# Sequence variants of a minibinder against a Brassicaceae F-box associated protein

The target was an F-box associated domain-containing protein from Brassicaceae.

Target sequence: MDTDWPWFSYAVIDNLLCNYIEGGFRWYDTNARVWKGLKGVKGLPKFPRYIARLADYGGKMAVFWERVLASTGFKDKMILCAVIALERRNSEEIWGKVEWHDTVLTVSKSCRVDYALATTV

Starting binder sequence: GSSFELTTAELRAFIRRQERKFPRLVAAAERAGSSVSRRDYDRFNRRFSRDLVAYIDEVERRRAAA

This is the structural model for those sequences.
Amino acid sequence: MDTDWPWFSYAVIDNLLCNYIEGGFRWYDTNARVWKGLKGVKGLPKFPRYIARLADYGGKMAVFWERVLASTGFKDKMILCAVIALERRNSEEIWGKVEWHDTVLTVSKSCRVDYALATTV
Amino acid sequence: GSSFELTTAELRAFIRRQERKFPRLVAAAERAGSSVSRRDYDRFNRRFSRDLVAYIDEVERRRAAA
């Protein structure tokens, strides 16, 4: 496992600062000055605590995980993606709905995936 | 009530500042893969959150002066 860093677990999505920490998705409430958990996120595979990268995908949260494949002698990795629609339901709650998730790419373990393209729209 | 919101550009600028502040932690992660200790990870997240609060105050002051 290369550089799947916690700070890649932070992203700005539809002017919300979000993170993924210890299997949980959070958003920052600027007025309350605290991190709050997204509610309602269901249906995602469970992953180790550090492996998600977040990106803005047209105002939705794109989530990327990397998984090194033992079946290839750890030479290849899978890139998994989920898209989560965000909905503010009141001043204190933002809900996430998983719209889809899938394996989107298999590449060499050493390949650096350019997640910056997911943030350009 | 009154509410305060950072713009997308301001939030992205904050993220870039954080990336520049922690080169040693980034370099250690690149060398070690997933061996960053829980203690270092927690320290990073606490500093990130503290720095964000300070950044919010900075932006509030800047807007009030404009």
């Amino acid at each position: 496992m290369d550089t799947d860093w916690p700070w890649f677990s932070y992203a700005v999505i539809d002017n919300l600062l979000c993170n993924y920490i210890e299997g949980g998705f959070r958003w920052y409430d600027t007025n309350a000055r605290v991190w709050k958990g997204l509610k309602g996120v269901k249906g995602l595979p469970k992953f180790p605590r550090y492996i998600a990268r977040l990106a803005d995908y047209g105002g939705k949260m794109a989530v990327f995980w990397e998984r090194v494949l033992a079946s290839t002698g750890f030479k290849d990795k899978m890139i998994l993606c989920a898209v989560i629609a965000l909905e503010r339901r009141n001043s204190e709650e933002i809900w996430g709905k998983v719209e889809w998730h899938d394996t989107v790419l298999t590449v060499s373990k050493s390949c650096r995936v350019d997640y910056a393209l997911a943030t350009t729209v | 009530g009154s509410s305060f919101e950072l713009t997308t550009a301001e939030l992205r600028a904050f993220i870039r500042r954080q990336e520049r502040k922690f080169p040693r932690l980034v370099a250690a992660a690149e060398r070690a893969g997933s061996s960053v200790s829980r203690r270092d990870y927690d320290r990073f997240n606490r500093r990130f959150s503290r720095d964000l609060v300070a950044y919010i105050d900075e932006v509030e002051r800047r807007r009030a002066a404009a």

All structures and binding effects described here were predicted by computation rather than measured.

## 1. S3→A and F22→G

With S3→A and F22→G in the binder, predicted binding was greatly diminished. In the starting sequence, loop residue S3 only grazed target N31, whereas F22 in helix 1 lay against target W7. The variant could not be placed reliably on the target. Glycine removes the aromatic ring and tends to destabilize helices, making F22→G the likelier cause, although the changes were not separated. The starting design remained the parent sequence.

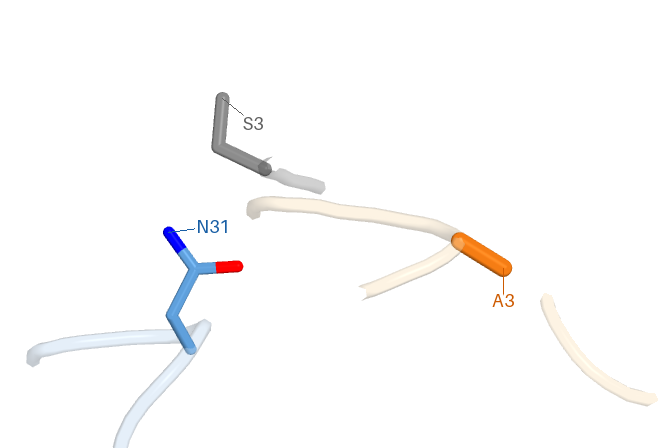
S3→A near target N31, overlaid on the parent pose, with the old side chain in gray, the new one in orange and the target residue in blue. Dashes in these pictures mark polar contacts in a single prediction; the discussion ignores those that don't recur across predictions.

## 2. L25→M and A29→D

When it came to L25→M and A29→D, modelled binding became much worse. In binder helix 1, L25 had rested on target W5, while A29 had no consistent partner. No dependable binding geometry emerged for the variant. A more flexible side chain against the tryptophan, or a nearby aspartate with its charge and low helix propensity, could have been responsible. Neither change was kept.

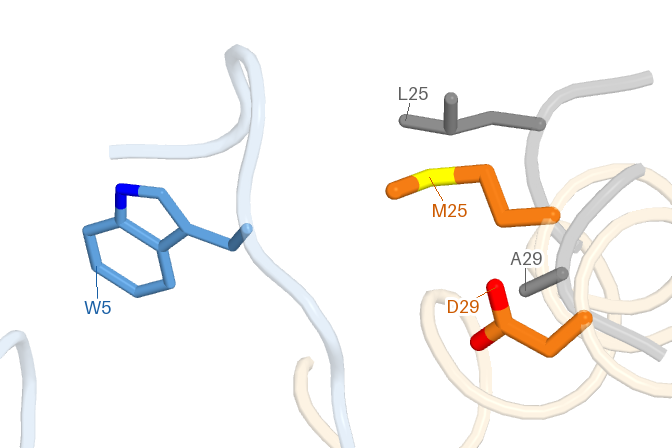
L25→M and A29→D, shown with target W5.

## 3. L6→Y and F44→Y

As for L6→Y and F44→Y, the binder ended up with far weaker predicted binding. Its loop residue L6 had made only marginal contact with target N15, while F44 in helix 2 had sat against target P6 and W7. The variant's placement was uncertain. An added hydroxyl at position 44 may have been costly to bury against these largely nonpolar rings, but an effect of L6→Y could not be excluded. The parent sequence was retained.

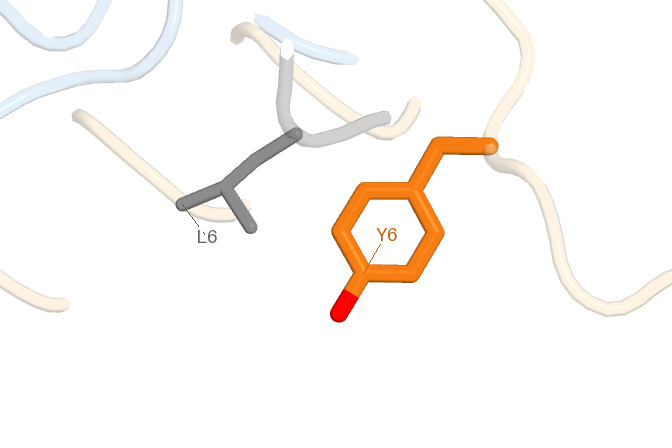
L6→Y overlaid on the parent pose, with no target residue near enough to be drawn.

## 4. D42→R

The D42→R variant of the binder gained predicted affinity. D42 in helix 2 had made no persistent contact, whereas the arginine formed a salt bridge with target E22. Elsewhere, binder V26 gained contact with target W5, and binder N45 with target I21. The benefit probably came from replacing a short acidic side chain with a long basic one able to reach the glutamate. This variant became the parent sequence.

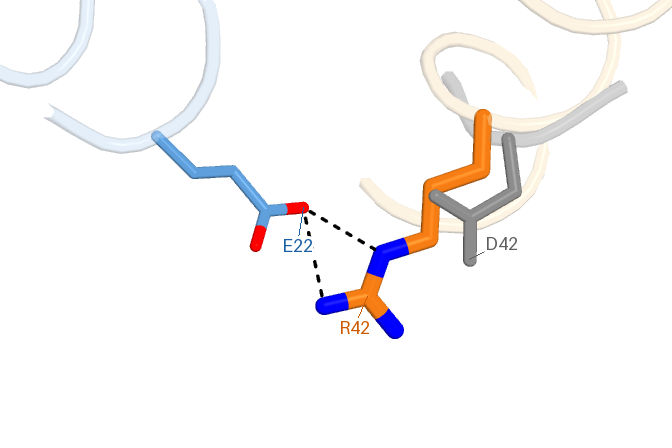
D42→R, shown with target E22.

## 5. R42→N

The R42→N change seemed to hurt predicted binding severely. It removed the positive charge that had paired with target E22, and the binder no longer had a well-defined position. Of aspartate, asparagine and arginine, arginine fared best here, suggesting that reach and positive charge mattered beyond simply removing an acid. The lost bridge alone did not explain so large a drop, since the starting design also lacked it. R42 was kept.

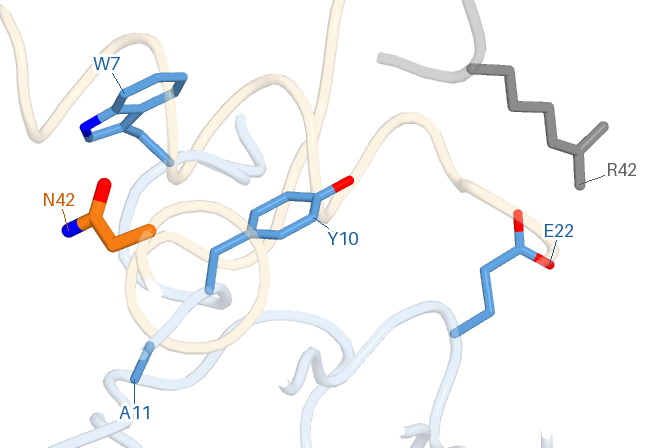
R42→N overlaid on the parent pose, with target W7, Y10, A11 and E22.

## 6. S37→E

In the S37→E variant, computed binding was sharply diminished. S37, in the loop between the binder's helices, had no stable target contact, and the variant gave no trustworthy complex, so contacts did not explain the result. Repulsion from the target's acidic N-terminal segment, which includes D2, was one possibility. The change was dropped.

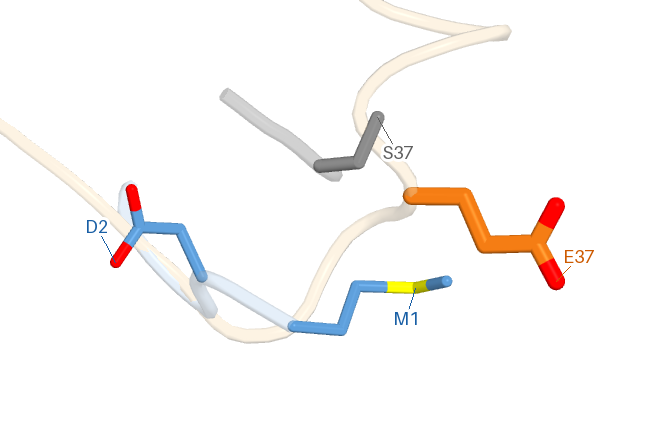
S37→E overlaid on the parent pose, with target M1 and D2.

## 7. Q18→L and E19→I

With Q18→L and E19→I, predicted binding to the target became much worse. Both original residues, in binder helix 1, had leaned on target W7, and the variant's contacts could not be assigned reliably. Greater hydrophobicity beside a tryptophan was thus not sufficient. The branched replacements may have fitted less well than the flexible polar originals, though their separate effects were unknown. The parent sequence was unchanged.

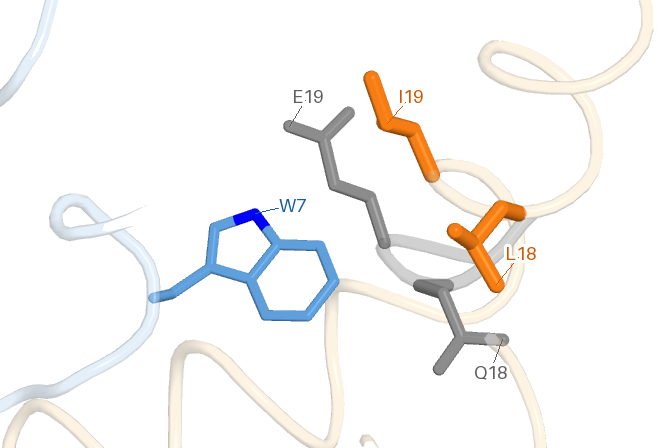
Q18→L and E19→I overlaid on the parent pose, with target W7.

## 8. P23→R and V53→A

As for P23→R and V53→A, the binder ended up binding better in the prediction. Position 23 in helix 1 had no lasting target contact before or after. In helix 2, V53 had brushed target Y28 and R33, and alanine kept only the light contact with R33. Elsewhere, binder I15, Q18 and E19 all gained contact with target F8, while binder L6, T8 and L11 lost contact with target T30, D14 and L16, respectively.

Replacing proline may have relaxed helix 1 and let it settle against target F8, but neither change was examined alone. Both were carried forward with R42 in the new parent sequence.

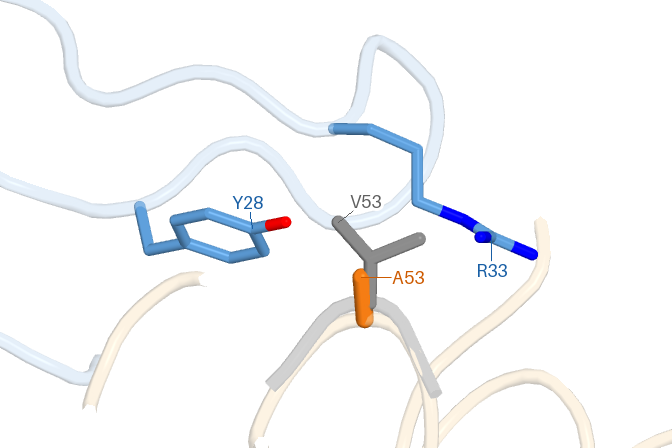
V53→A, shown with target Y28 and R33.

## 9. L6→N and V26→E

The variant carrying L6→N and V26→E lost much of its predicted affinity. Binder loop position 6 had no regular partner in either form. In helix 1, position 26 exchanged nonpolar contact with target W5 for a salt bridge with target R112. Binder R12 gained contact with target V12 and a bridge to target D56, and binder R38 paired with target D4. However, binder F4 lost its backbone hydrogen bond to target N31, and binder L11 parted from target N15. The new charge pairs apparently did not make up for the lost packing and hydrogen bonding, and both changes were discarded.

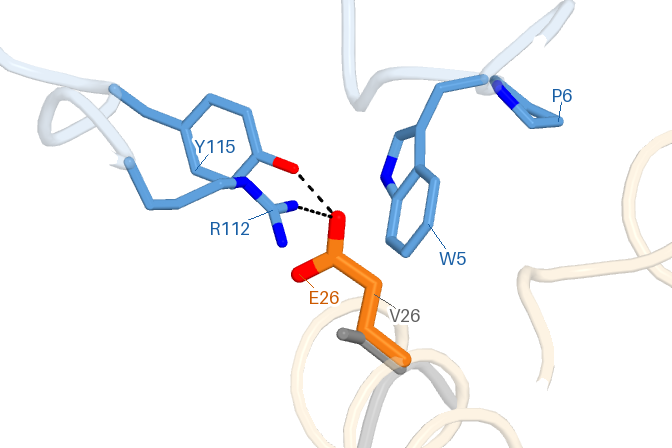
V26→E, shown with target W5, P6, R112 and Y115.

## 10. F4→Y and F48→Y

The F4→Y and F48→Y changes appeared to hurt modelled binding badly. Binder loop residue F4 had made backbone hydrogen bonds to target T30 and N31, whereas tyrosine merely rested against N31. In helix 2, F48 had sat among target F8, Y10, L17 and W35; tyrosine kept the aromatic neighbors but lost L17. Binder I15 gained contact with target A11. Either the lost hydrogen bonds or a hydroxyl in a nonpolar pocket could have explained the decline. The parent sequence was retained.

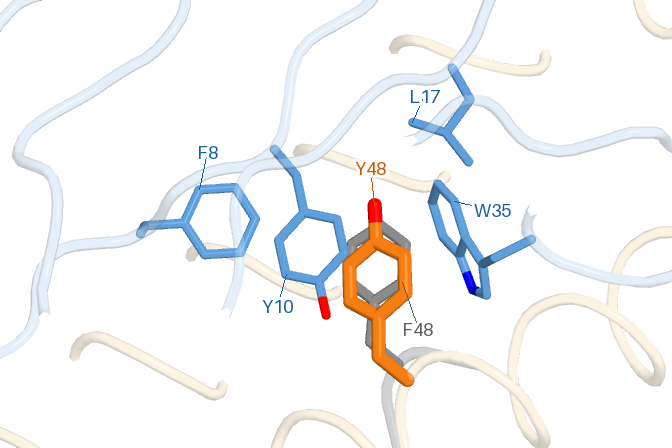
F48→Y, shown with target F8, Y10, L17 and W35.

## 11. F22→Y and F48→T

With F22→Y and F48→T, predicted binding was roughly preserved. Binder Y22 stayed against target W7 and F8 and added a hydrogen bond to the backbone of target P6. The smaller T48 reached only target Y10, giving up F8, L17 and W35. Binder R12 and I15 gained contact with target V12 and Y10, respectively. Gains along helix 1 may have offset the losses at position 48, where an aromatic ring was dispensable in this combination. The variant was not adopted.

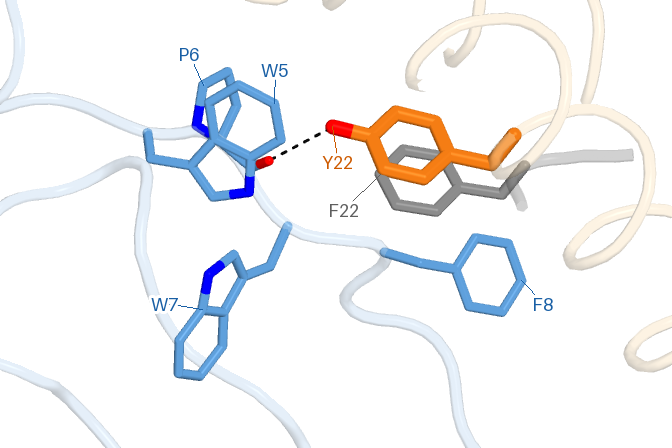
F22→Y, shown with target W5, P6, W7 and F8.

## 12. S3→L

When it came to S3→L, computed binding stayed about where it was. Serine and leucine both made only glancing contact with target N31, suggesting that this side chain in the binder's N-terminal loop contributed little. The parent sequence kept S3.

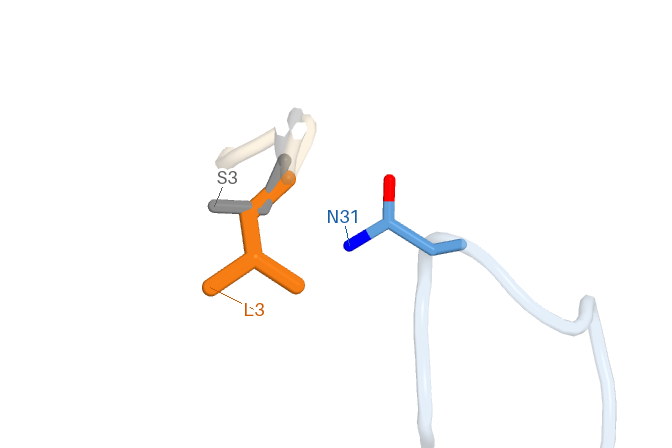
S3→L, shown with target N31.

## 13. D57→W

As for D57→W, the binder ended up with weaker predicted binding. D57 in helix 2 had formed a salt bridge with target R33, while tryptophan found no consistent partner. Although an indole ring can stack against arginine, it did not appear to replace the charge pair here. The change was not kept.

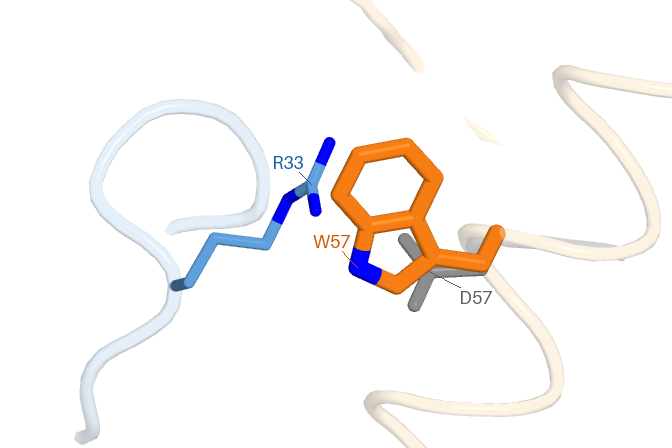
D57→W, shown with target R33.

## 14. I15→V and N45→H

The variant carrying I15→V and N45→H kept about the same predicted affinity. In binder helix 1, V15 maintained contact with target F8 but traded target L17 for V12. In helix 2, H45 preserved the hydrogen bond to target Y10 and the packing against Y10 and I21, and also reached target W35. Binder R12 gained contact with target V12 and a salt bridge with target D56, and binder Y41 formed a hydrogen bond to the backbone of target S9. The replacements seemed to fill the original roles, with no net benefit from the added contacts. The parent sequence was unchanged.

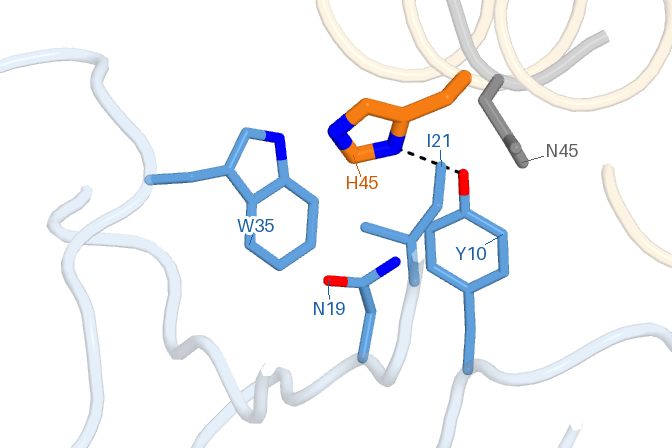
N45→H, shown with target Y10, N19, I21 and W35.

## 15. F22→I and D57→M

The F22→I and D57→M changes seemed to hurt predicted binding. Binder I22 still lay against target W7 and F8, but M57 only skimmed target R33 where aspartate had formed a salt bridge. Binder Y41 gained contact with target I51, while binder E19 lost its bridge to target R53 and binder I56 lost contact with target T30. Taken with D57→W, this pointed to the loss of negative charge at position 57, although F22→I may have contributed. Neither change was carried forward.

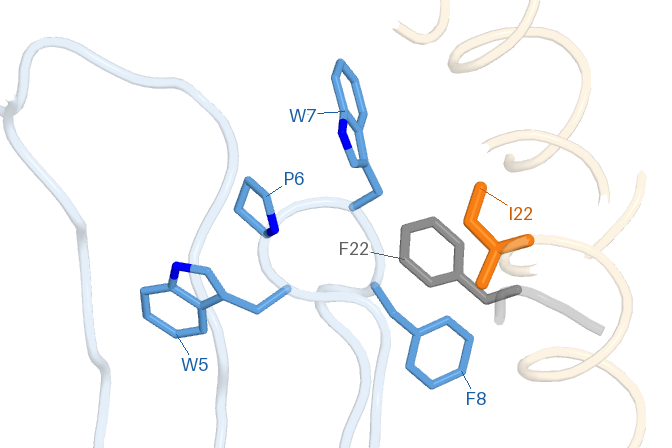
F22→I, shown with target W5, P6, W7 and F8.

## 16. F44→M and F48→H

With F44→M and F48→H, modelled binding was greatly diminished. On successive turns of binder helix 2, F44 had contacted target F8, and F48 had contacted target F8, Y10, L17 and W35. No reliable arrangement was obtained for the variant. Removing one ring while making the other polar may have disrupted this hydrophobic cluster, but the effect could not be assigned to either change. The parent sequence was retained.

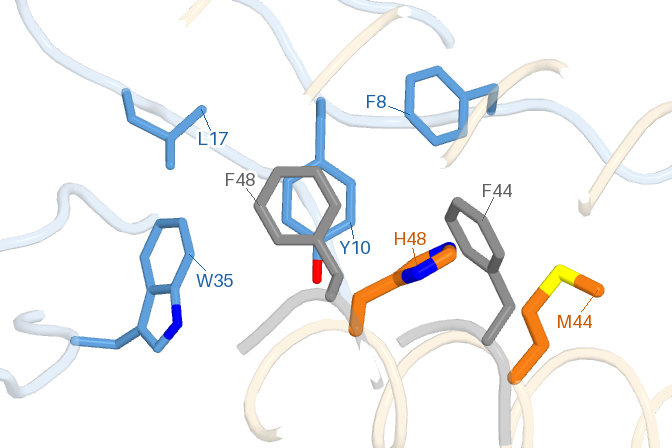
F44→M and F48→H, shown with target F8, Y10, L17 and W35.

## Final design and target preferences

The best design was variant 8, which combined P23→R, D42→R and V53→A. Its predicted binding was far better than that of the starting design, and its interface was modelled with confidence.

Final binder sequence: GSSFELTTAELRAFIRRQERKFRRLVAAAERAGSSVSRRDYRRFNRRFSRDLAAYIDEVERRRAAA

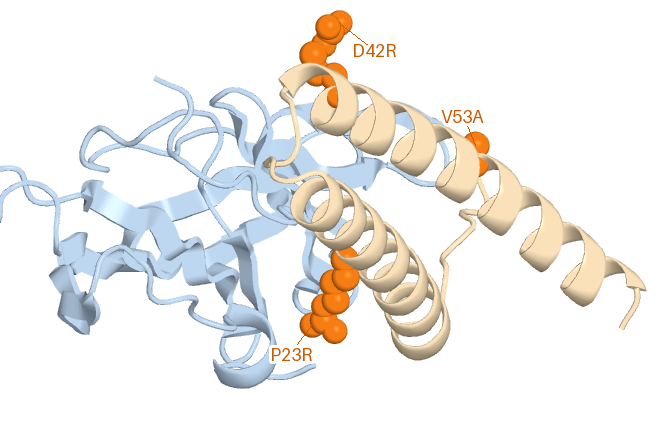
The final complex, with the target in pale blue, the binder in pale orange and the side chains that differ from the start as orange spheres.

The predictions favored a binder that covered the target's aromatic N-terminal loop and adjoining strands with largely nonpolar side chains. Binder I15, F22, V26, V36, Y41 and F44 covered the target segment from W5 to F8. Binder L11, F48, L52 and I56 extended this surface over target Y10, V12, L17, Y28 and W35. An aromatic residue appeared to suit position 22, and F22→Y with F48→T was tolerated, as was I15→V with N45→H.

Around this core, the favored polar residues matched their target partners. Hydrogen bonds linked the binder F4 backbone to target T30 and N31, and binder Y41, N45 and S49 to target S9, Y10 and W35, respectively. Acidic binder residues met target arginines: E19 with R53, E30 with R112, and D57 and E60 with R33. Arginine at binder position 42 was the only change that improved predicted binding in isolation, although its bridge to target E22 was not among the final model's contacts. Binder R23 and A53 were favored as a pair.

The predictions argued against asparagine at binder position 42, glutamate at 37 and loss of the acid at 57. Less directly, because the evidence came from paired changes, they also disfavored glycine at 22, glutamate at 26, methionine at 25 with aspartate at 29, branched nonpolar residues at 18 and 19, tyrosine or methionine at 44, and tyrosine or histidine at 48.